Target, the WSC domain of a polycystin-1-related protein from Acropora millepora: VPWLVGCYRYDFDSSIEVSYHLDHAEPFSCVRLCASNESFRYAAVKNGRSCLCLARVEEKNRLNSSFCDVSCSEEMVNFTCGGKNVASVYSTA

Starting design, an 80-residue minibinder: QSPRFLQVAVQMFFSMLKSKGKIPKVKDEDLREFFEKEFFKFAVKHGGFSKKEAEELMEENFDYMYEVFKELYEEEKRAQ

Predicted structure:
Amino acid sequence: VPWLVGCYRYDFDSSIEVSYHLDHAEPFSCVRLCASNESFRYAAVKNGRSCLCLARVEEKNRLNSSFCDVSCSEEMVNFTCGGKNVASVYSTA
Amino acid sequence: QSPRFLQVAVQMFFSMLKSKGKIPKVKDEDLREFFEKEFFKFAVKHGGFSKKEAEELMEENFDYMYEVFKELYEEEKRAQ
């Protein structure tokens, strides 16, 4: 699925540009916020309601999707919103 | 909004419909109306759009987004 990139370790220090606090754990709203700047190719949703806009991701940090086991809002049942020390990364474009 | 963002938005919408068993079985005329109503709701509820912003999104981009949606719909029908 081209809009789902994968599950990544929490610590992306070199790529994190901006973070937002979400009213709800919604991957679509995170993608929208990050897509406002064309430099942000990725939107990462991590444990709780944190949305991180990223210019790039590091493949060495990719993990099995099972590590991203935190559900988003109830209606977004096919989506994940991170996990312990990991983020669910979505494409903004 | 870029064409790529619009594709992602429609793909996320379709995925939500599929997971909830809400993909309709309707004629083309009714499908367009379904998309118009339900994608608007999706944008407001899950995308952080105000109603005004969602109205502008639909007014400016409806035909393109519907084409993306219709392709997904037809692919799903063939897989059934």

The site centres on a hydrophobic patch formed by the target's Trp3, Phe28, Val31, Met76 and Phe79, bordered by its charged Glu26, Arg32 and Glu75. The binder lays helix 1 across the patch, while helix 2, the following loop and helix 3 meet the charged rim.

All structures and outcomes here are computed, and none rests on a binding measurement. Each step mutates the running best, and its mutations carry forward only if they improve on it. Target residues are always identified as such; all others belong to the binder.

## Step 1: Positions 20 and 46

Problem: What do Lys20Leu in helix 1 and His46Arg in helix 2 do?

Solution: Computed binding stays about level, so the starting design remains the running best. Leu20 rests against the target's Glu75 and Val77. Arg46 forms salt bridges with the target's Glu26 and Glu75, but histidine already hydrogen-bonds to both, which may leave little to gain.

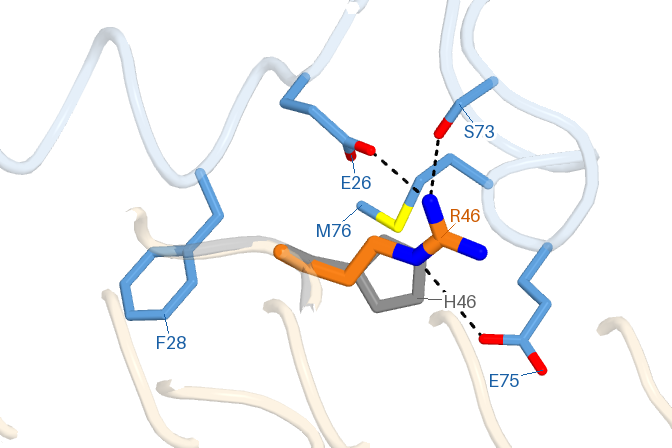
His46Arg beside target Glu26, Ser73, Glu75 and Met76, with the old side chain gray, the new one orange and target residues blue. Dashes in these pictures mark polar contacts in a single prediction; the text counts only contacts that most of the models share.

## Step 2: Positions 43 and 47

Problem: How does the binder fare with Ala43Phe in helix 2 and Gly47Ser in the loop?

Solution: It is less likely to bind, by the model. Phe43 and Ser47 both reach target Phe28, which their predecessors only graze, but Phe5 loses the target's Val31 and Arg32, and Met12 loses target Trp3. The added bulk may unsettle helix 1.

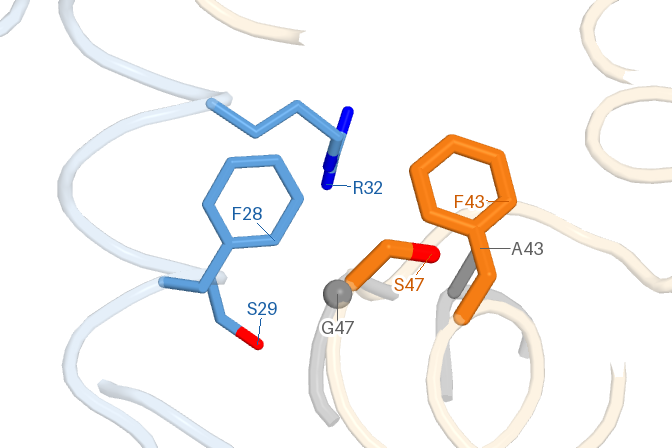
Gly47Ser and Ala43Phe near target Phe28, Ser29 and Arg32.

## Step 3: Positions 24, 29 and 43

Problem: What follows from combining Pro24Asp, Glu29Lys and Ala43Leu?

Solution: The predicted effect is positive, and all three enter the running best. Leu43 packs against target Phe28, plausibly filling space that alanine leaves open. Positions 24, in a loop, and 29, in helix 2, make no lasting target contact before or after, but their share of the gain cannot be separated out.

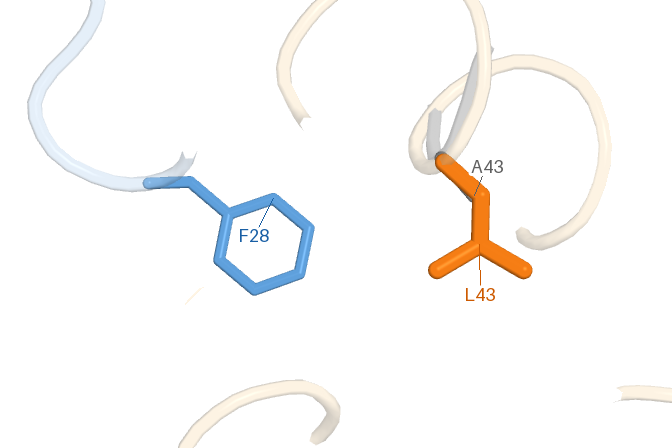
Ala43Leu next to target Phe28.

## Step 4: Positions 12, 16 and 19

Problem: How does helix 1 respond to Met12Leu, Met16Ile and Ser19Trp?

Solution: Computed binding goes down sharply. Met12 spans the target's Trp3, Pro27, Phe28, Val31, Phe79 and Tyr90; of these, Leu12 misses Pro27, Val31 and Tyr90. Ile16 adds target Phe79 and Trp19 adds target Val77, without rescuing the design. Branched leucine probably lacks methionine's flexible reach, although any of the mutations could contribute.

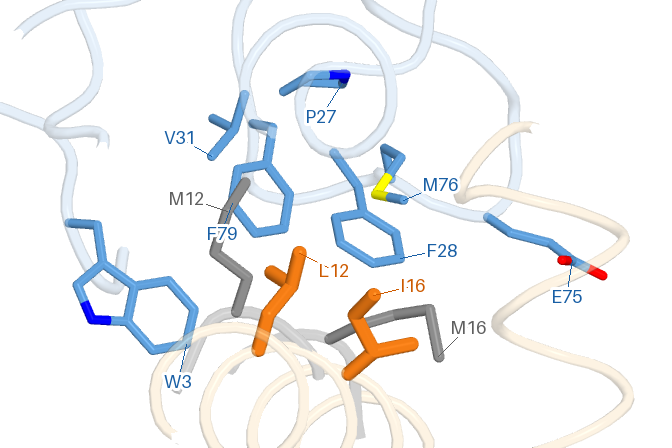
Met12Leu and Met16Ile among target Trp3, Pro27, Phe28, Val31, Met76 and Phe79.

## Step 5: Position 19

Problem: What happens with Ser19Gly alone?

Solution: This mutation is expected to enhance affinity and joins the running best. Serine sits against target Asn78, whereas glycine only brushes the target's Val77 and Asn78, and a hydrogen bond from Ser15 to that asparagine disappears. The contacts do not explain the gain; perhaps helix 1 fits this target loop more easily without the side chain.

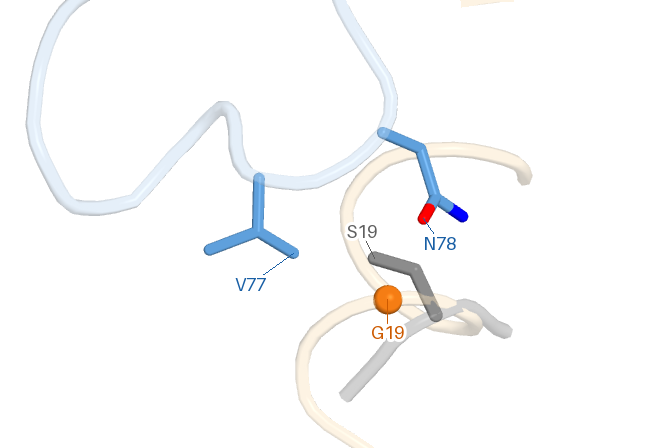
Ser19Gly opposite target Val77 and Asn78.

## Step 6: Positions 16 and 47

Problem: What is the effect of Met16Val with Gly47Met?

Solution: The design is far less likely to bind, by the model. Beforehand, Met16 lies against the target's Glu75 and Met76, and Gly47 skims its Phe28, Ser29 and Arg32. The mutant cannot be placed reliably, so its contacts are unknown. Valine may be too short and poorly suited to a helix, or methionine may crowd the loop.

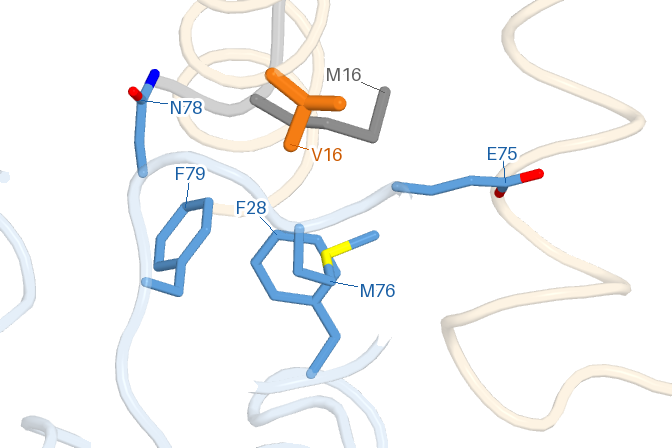
Met16Val with target Glu75, Met76 and Phe79.

## Step 7: Positions 15, 18 and 53

Problem: Where do Ser15Tyr, Lys18Arg and Glu53Lys lead?

Solution: The predicted effect is strongly negative. Reversing the charge at position 53 in helix 3 removes its salt bridge to target Arg32. Tyr15 reaches target Val1 but gives up the backbone hydrogen bond to target Asn78, and Arg18 loses lysine's faint contact with that asparagine. Either broken polar link could matter.

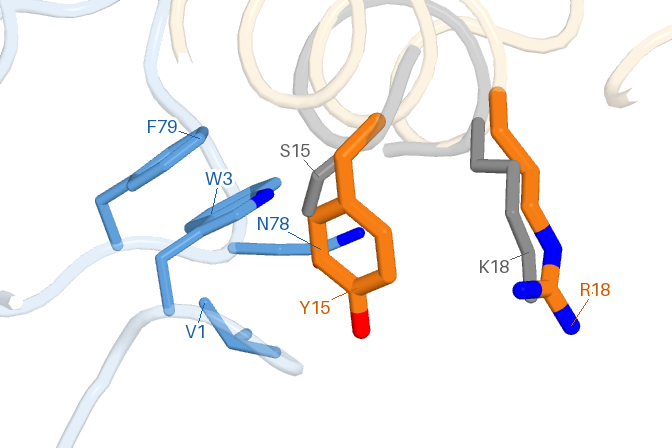
Ser15Tyr and Lys18Arg near target Val1, Trp3, Asn78 and Phe79.

## Step 8: Position 11

Problem: Does Gln11Ile in helix 1 change the prediction?

Solution: Hardly, and glutamine stays. Ile11 keeps the contact with target Trp3 and adds target Pro2, while Met12 and Ser15 lose touch with the tryptophan. Packing seems to be redistributed more than improved.

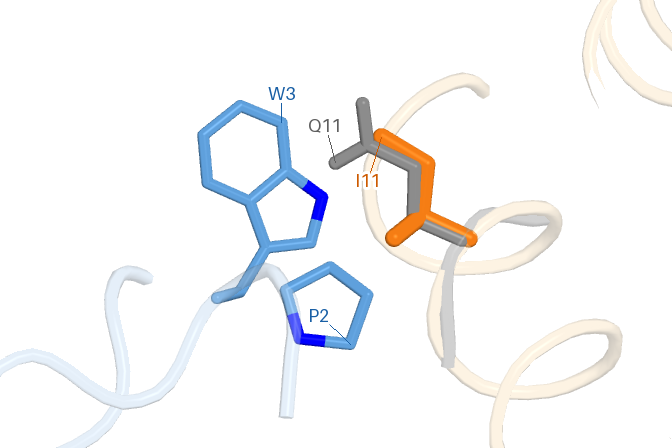
Gln11Ile beside target Pro2 and Trp3.

## Step 9: Positions 16 and 46

Problem: What comes of pairing Met16Tyr with His46Arg?

Solution: Predicted affinity is about the same, so neither is kept. Tyr16 retains methionine's contacts with the target's Glu75 and Met76 and adds its Phe79. Arg46 again pairs with the target's Glu26 and Glu75. Possibly offsetting this, Lys45 loses its salt bridge to target Glu75 and Phe42 leaves target Met76.

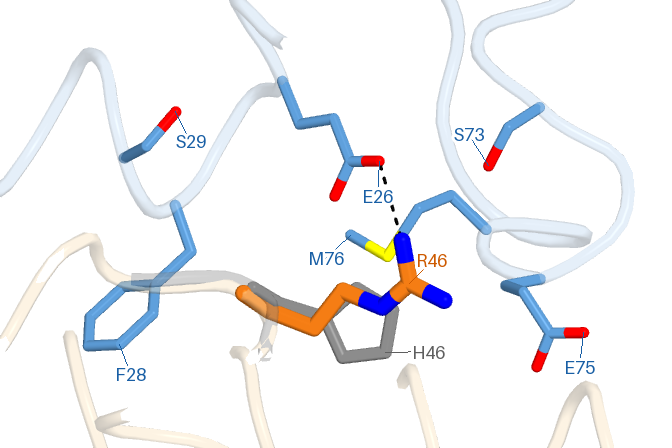
His46Arg with target Glu26, Ser29, Glu75 and Met76.

## Step 10: Position 45

Problem: How does Lys45Asn in helix 2 affect the design?

Solution: The predicted effect is neutral, and lysine stays. Asn45 gives up the salt bridge to target Glu75 and only grazes target Glu26. That bridge appears dispensable, perhaps because His46 also engages the same glutamate.

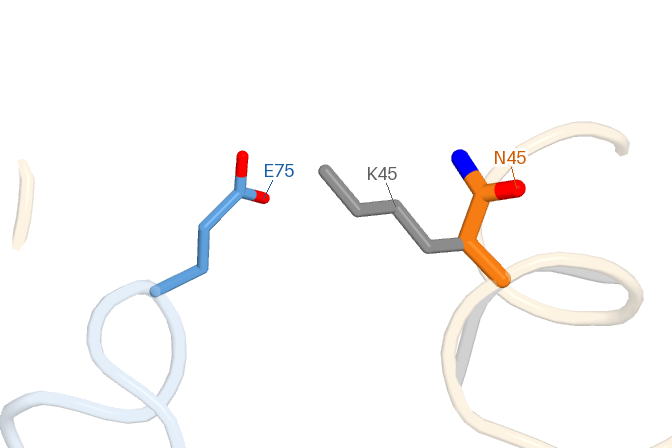
Lys45Asn near target Glu75.

## Step 11: Positions 4 and 8

Problem: What do Arg4Ile and Val8Leu do at the start of helix 1?

Solution: Computed binding barely moves, and the running best stands. Ile4 touches target Ala93 as arginine does. Leu8 keeps valine's contacts with the target's Trp3 and Ala93 and extends to its Ser91 and Thr92. Extra hydrophobic coverage at this edge seems to count for little.

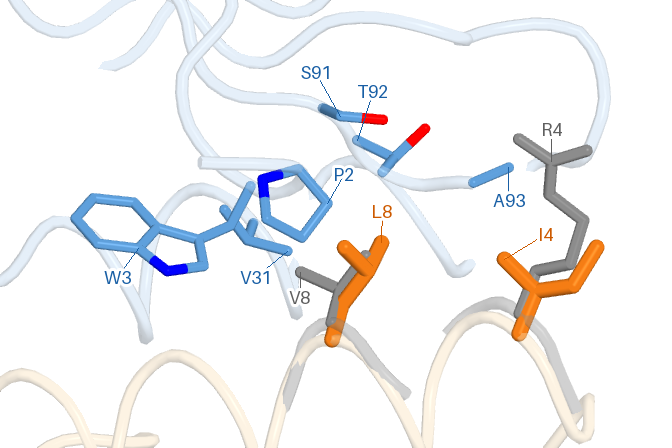
Val8Leu and Arg4Ile alongside target Trp3, Ser91, Thr92 and Ala93.

## Step 12: Position 49

Problem: What results from Phe49Asp in the loop?

Solution: The mutation is expected to reduce affinity. Phe49 lies against the target's Phe28 and Arg32; aspartate forms a salt bridge with the arginine but abandons the aromatic ring. Backbone hydrogen bonds from Gly48 to target Arg32 and from His46 to target Ser29 also go. A new charge pair apparently cannot repay the lost packing and hydrogen bonding.

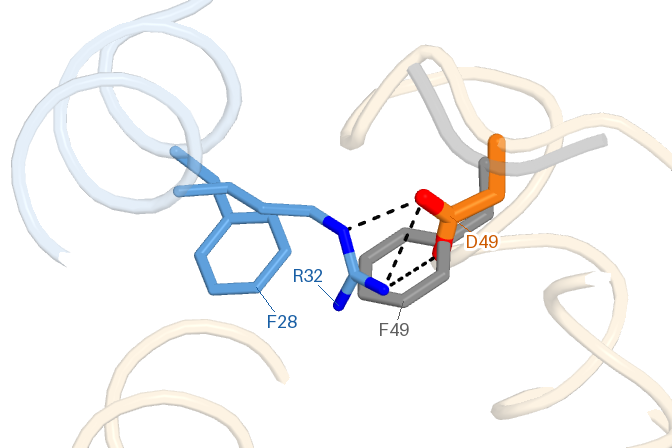
Phe49Asp beside target Phe28 and Arg32.

## Step 13: Positions 11 and 15

Problem: How do Gln11Met and Ser15Met fare together?

Solution: This design is expected to be a much weaker binder. Met11 still touches target Trp3, and Met15 keeps serine's contacts while adding packing against target Asn78, so the contacts offer no explanation. Since position 11 tolerates isoleucine and Ser15Tyr also accompanies a large drop, bulk at position 15 is the likelier, though unproven, cause.

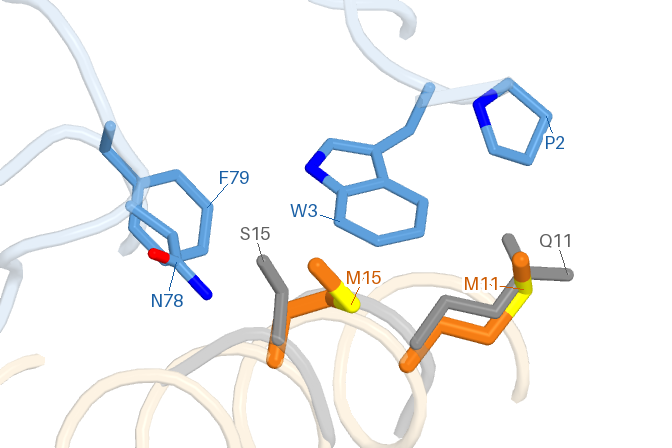
Ser15Met and Gln11Met near target Pro2, Trp3, Asn78 and Phe79.

## Step 14: Positions 16 and 18

Problem: What happens when Met16Tyr comes with Lys18Val?

Solution: Computed binding goes up slightly, and both mutations enter the running best. Tyr16 preserves methionine's packing, adds target Phe79 and hydrogen-bonds to target Glu75; a ring with a hydroxyl plausibly suits this mixed surface. Val18, like lysine, scarcely reaches target Asn78. Tyrosine brings no net gain alongside His46Arg in step 9, so it cannot take sole credit.

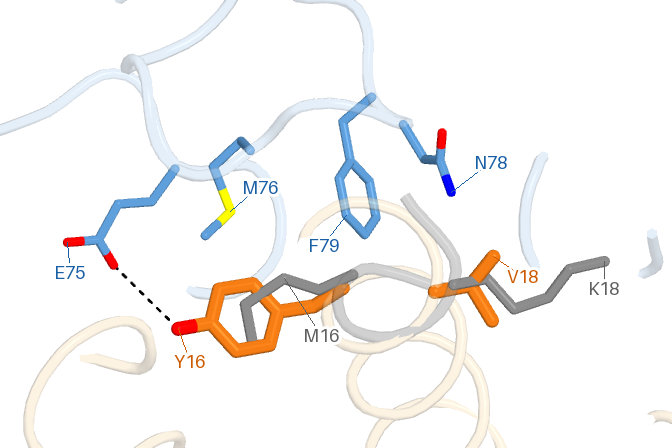
Met16Tyr and Lys18Val with target Glu75, Met76, Asn78 and Phe79.

## Step 15: Positions 1, 20 and 70

Problem: What is the outcome of Gln1Pro, Lys20Leu and Lys70Arg?

Solution: The design is about as likely to bind, by the model, and is set aside. Leu20 trades lysine's salt bridge with target Glu75 for simple packing, again suggesting that a lysine partner there is optional. Positions 1 and 70 stay off the interface.

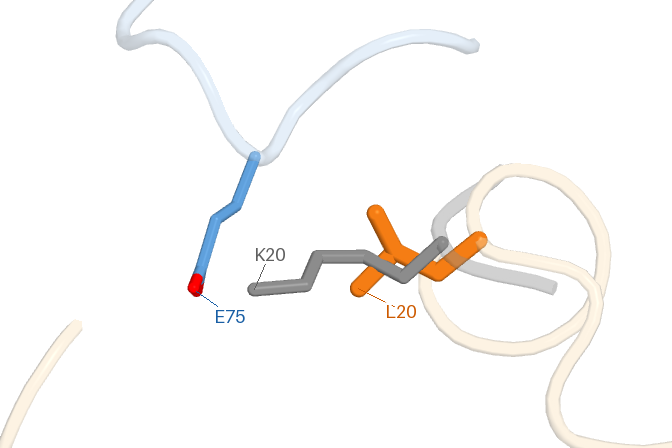
Lys20Leu next to target Glu75.

## Step 16: Position 4

Problem: How does Arg4Leu compare with the running best?

Solution: Expected affinity is essentially unchanged, and arginine stays. Leucine keeps the contact with target Ala93 and removes a positive charge near target Arg41, while Tyr16 loses its packing against target Glu75. Any repulsion between the arginines seems minor.

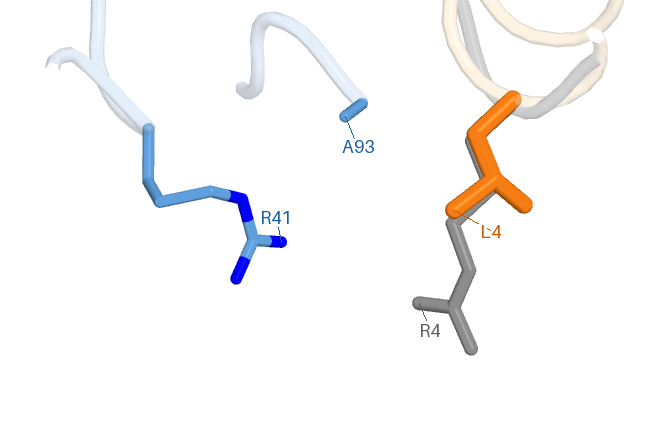
Arg4Leu near target Arg41 and Ala93.

## Step 17: Position 58

Problem: What does Met58Leu do in helix 3?

Solution: Computed binding holds steady, and the mutation is not kept. Neither side chain has a persistent target contact, which fits a neutral exchange of similar hydrophobic residues.

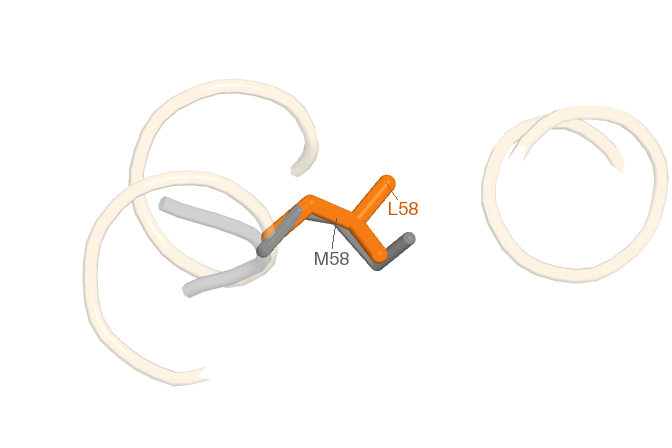
Met58Leu, with no target residue close enough to be drawn.

## Step 18: Positions 18, 28 and 66

Problem: What follows from Val18Ile, Asp28Glu and Tyr66Phe?

Solution: The predicted effect is negligible, leaving the running best in place. Ile18 only brushes target Asn78, as valine does, and the conservative swaps in helices 2 and 3 lie outside the interface.

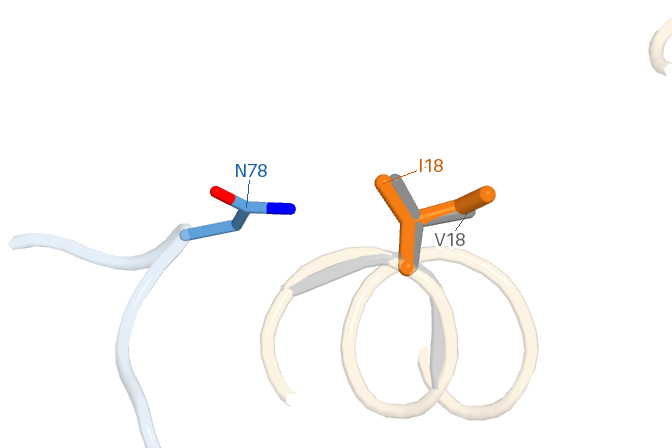
Val18Ile near target Asn78.

## The overall best

The best design comes from step 14 and carries Met16Tyr, Lys18Val, Ser19Gly, Pro24Asp, Glu29Lys and Ala43Leu. It is expected to be a far stronger binder than the start, and its interface is predicted with confidence.

Its sequence: QSPRFLQVAVQMFFSYLVGKGKIDKVKDKDLREFFEKEFFKFLVKHGGFSKKEAEELMEENFDYMYEVFKELYEEEKRAQ

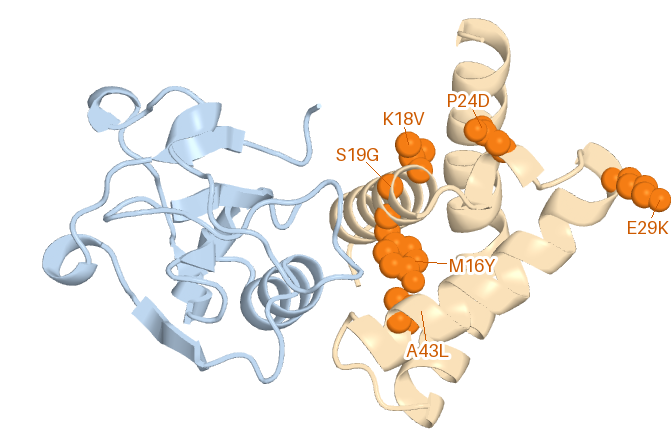
The whole final complex, with the target pale blue, the binder pale orange and side chains that differ from the start as orange spheres.

## What this target wants

The predictions favor hydrophobic side chains around target Phe28, supplied by Phe5, Ala9, Met12, Phe42, Leu43 and Phe49, with flexible Met12 reaching across the patch. Near target Asn78 they favor small residues, Ser15 and Gly19. Position 16 accepts methionine or tyrosine against the target's Glu75 and Met76. On the rim, histidine or arginine at 46 engages the target's Glu26 and Glu75, while the Gly48 backbone and acidic Glu53 hold target Arg32.

The predictions disfavor aspartate at 49. On evidence from combined mutations only, they also argue against bulk at 15 or 19, leucine at 12, valine or isoleucine at 16, replacing Gly47, and a positive charge at 53. Added hydrophobicity at 4, 8, 11 or 20 brings no computed gain, so the favored binder covers the central patch and leaves room for the target loop beside it.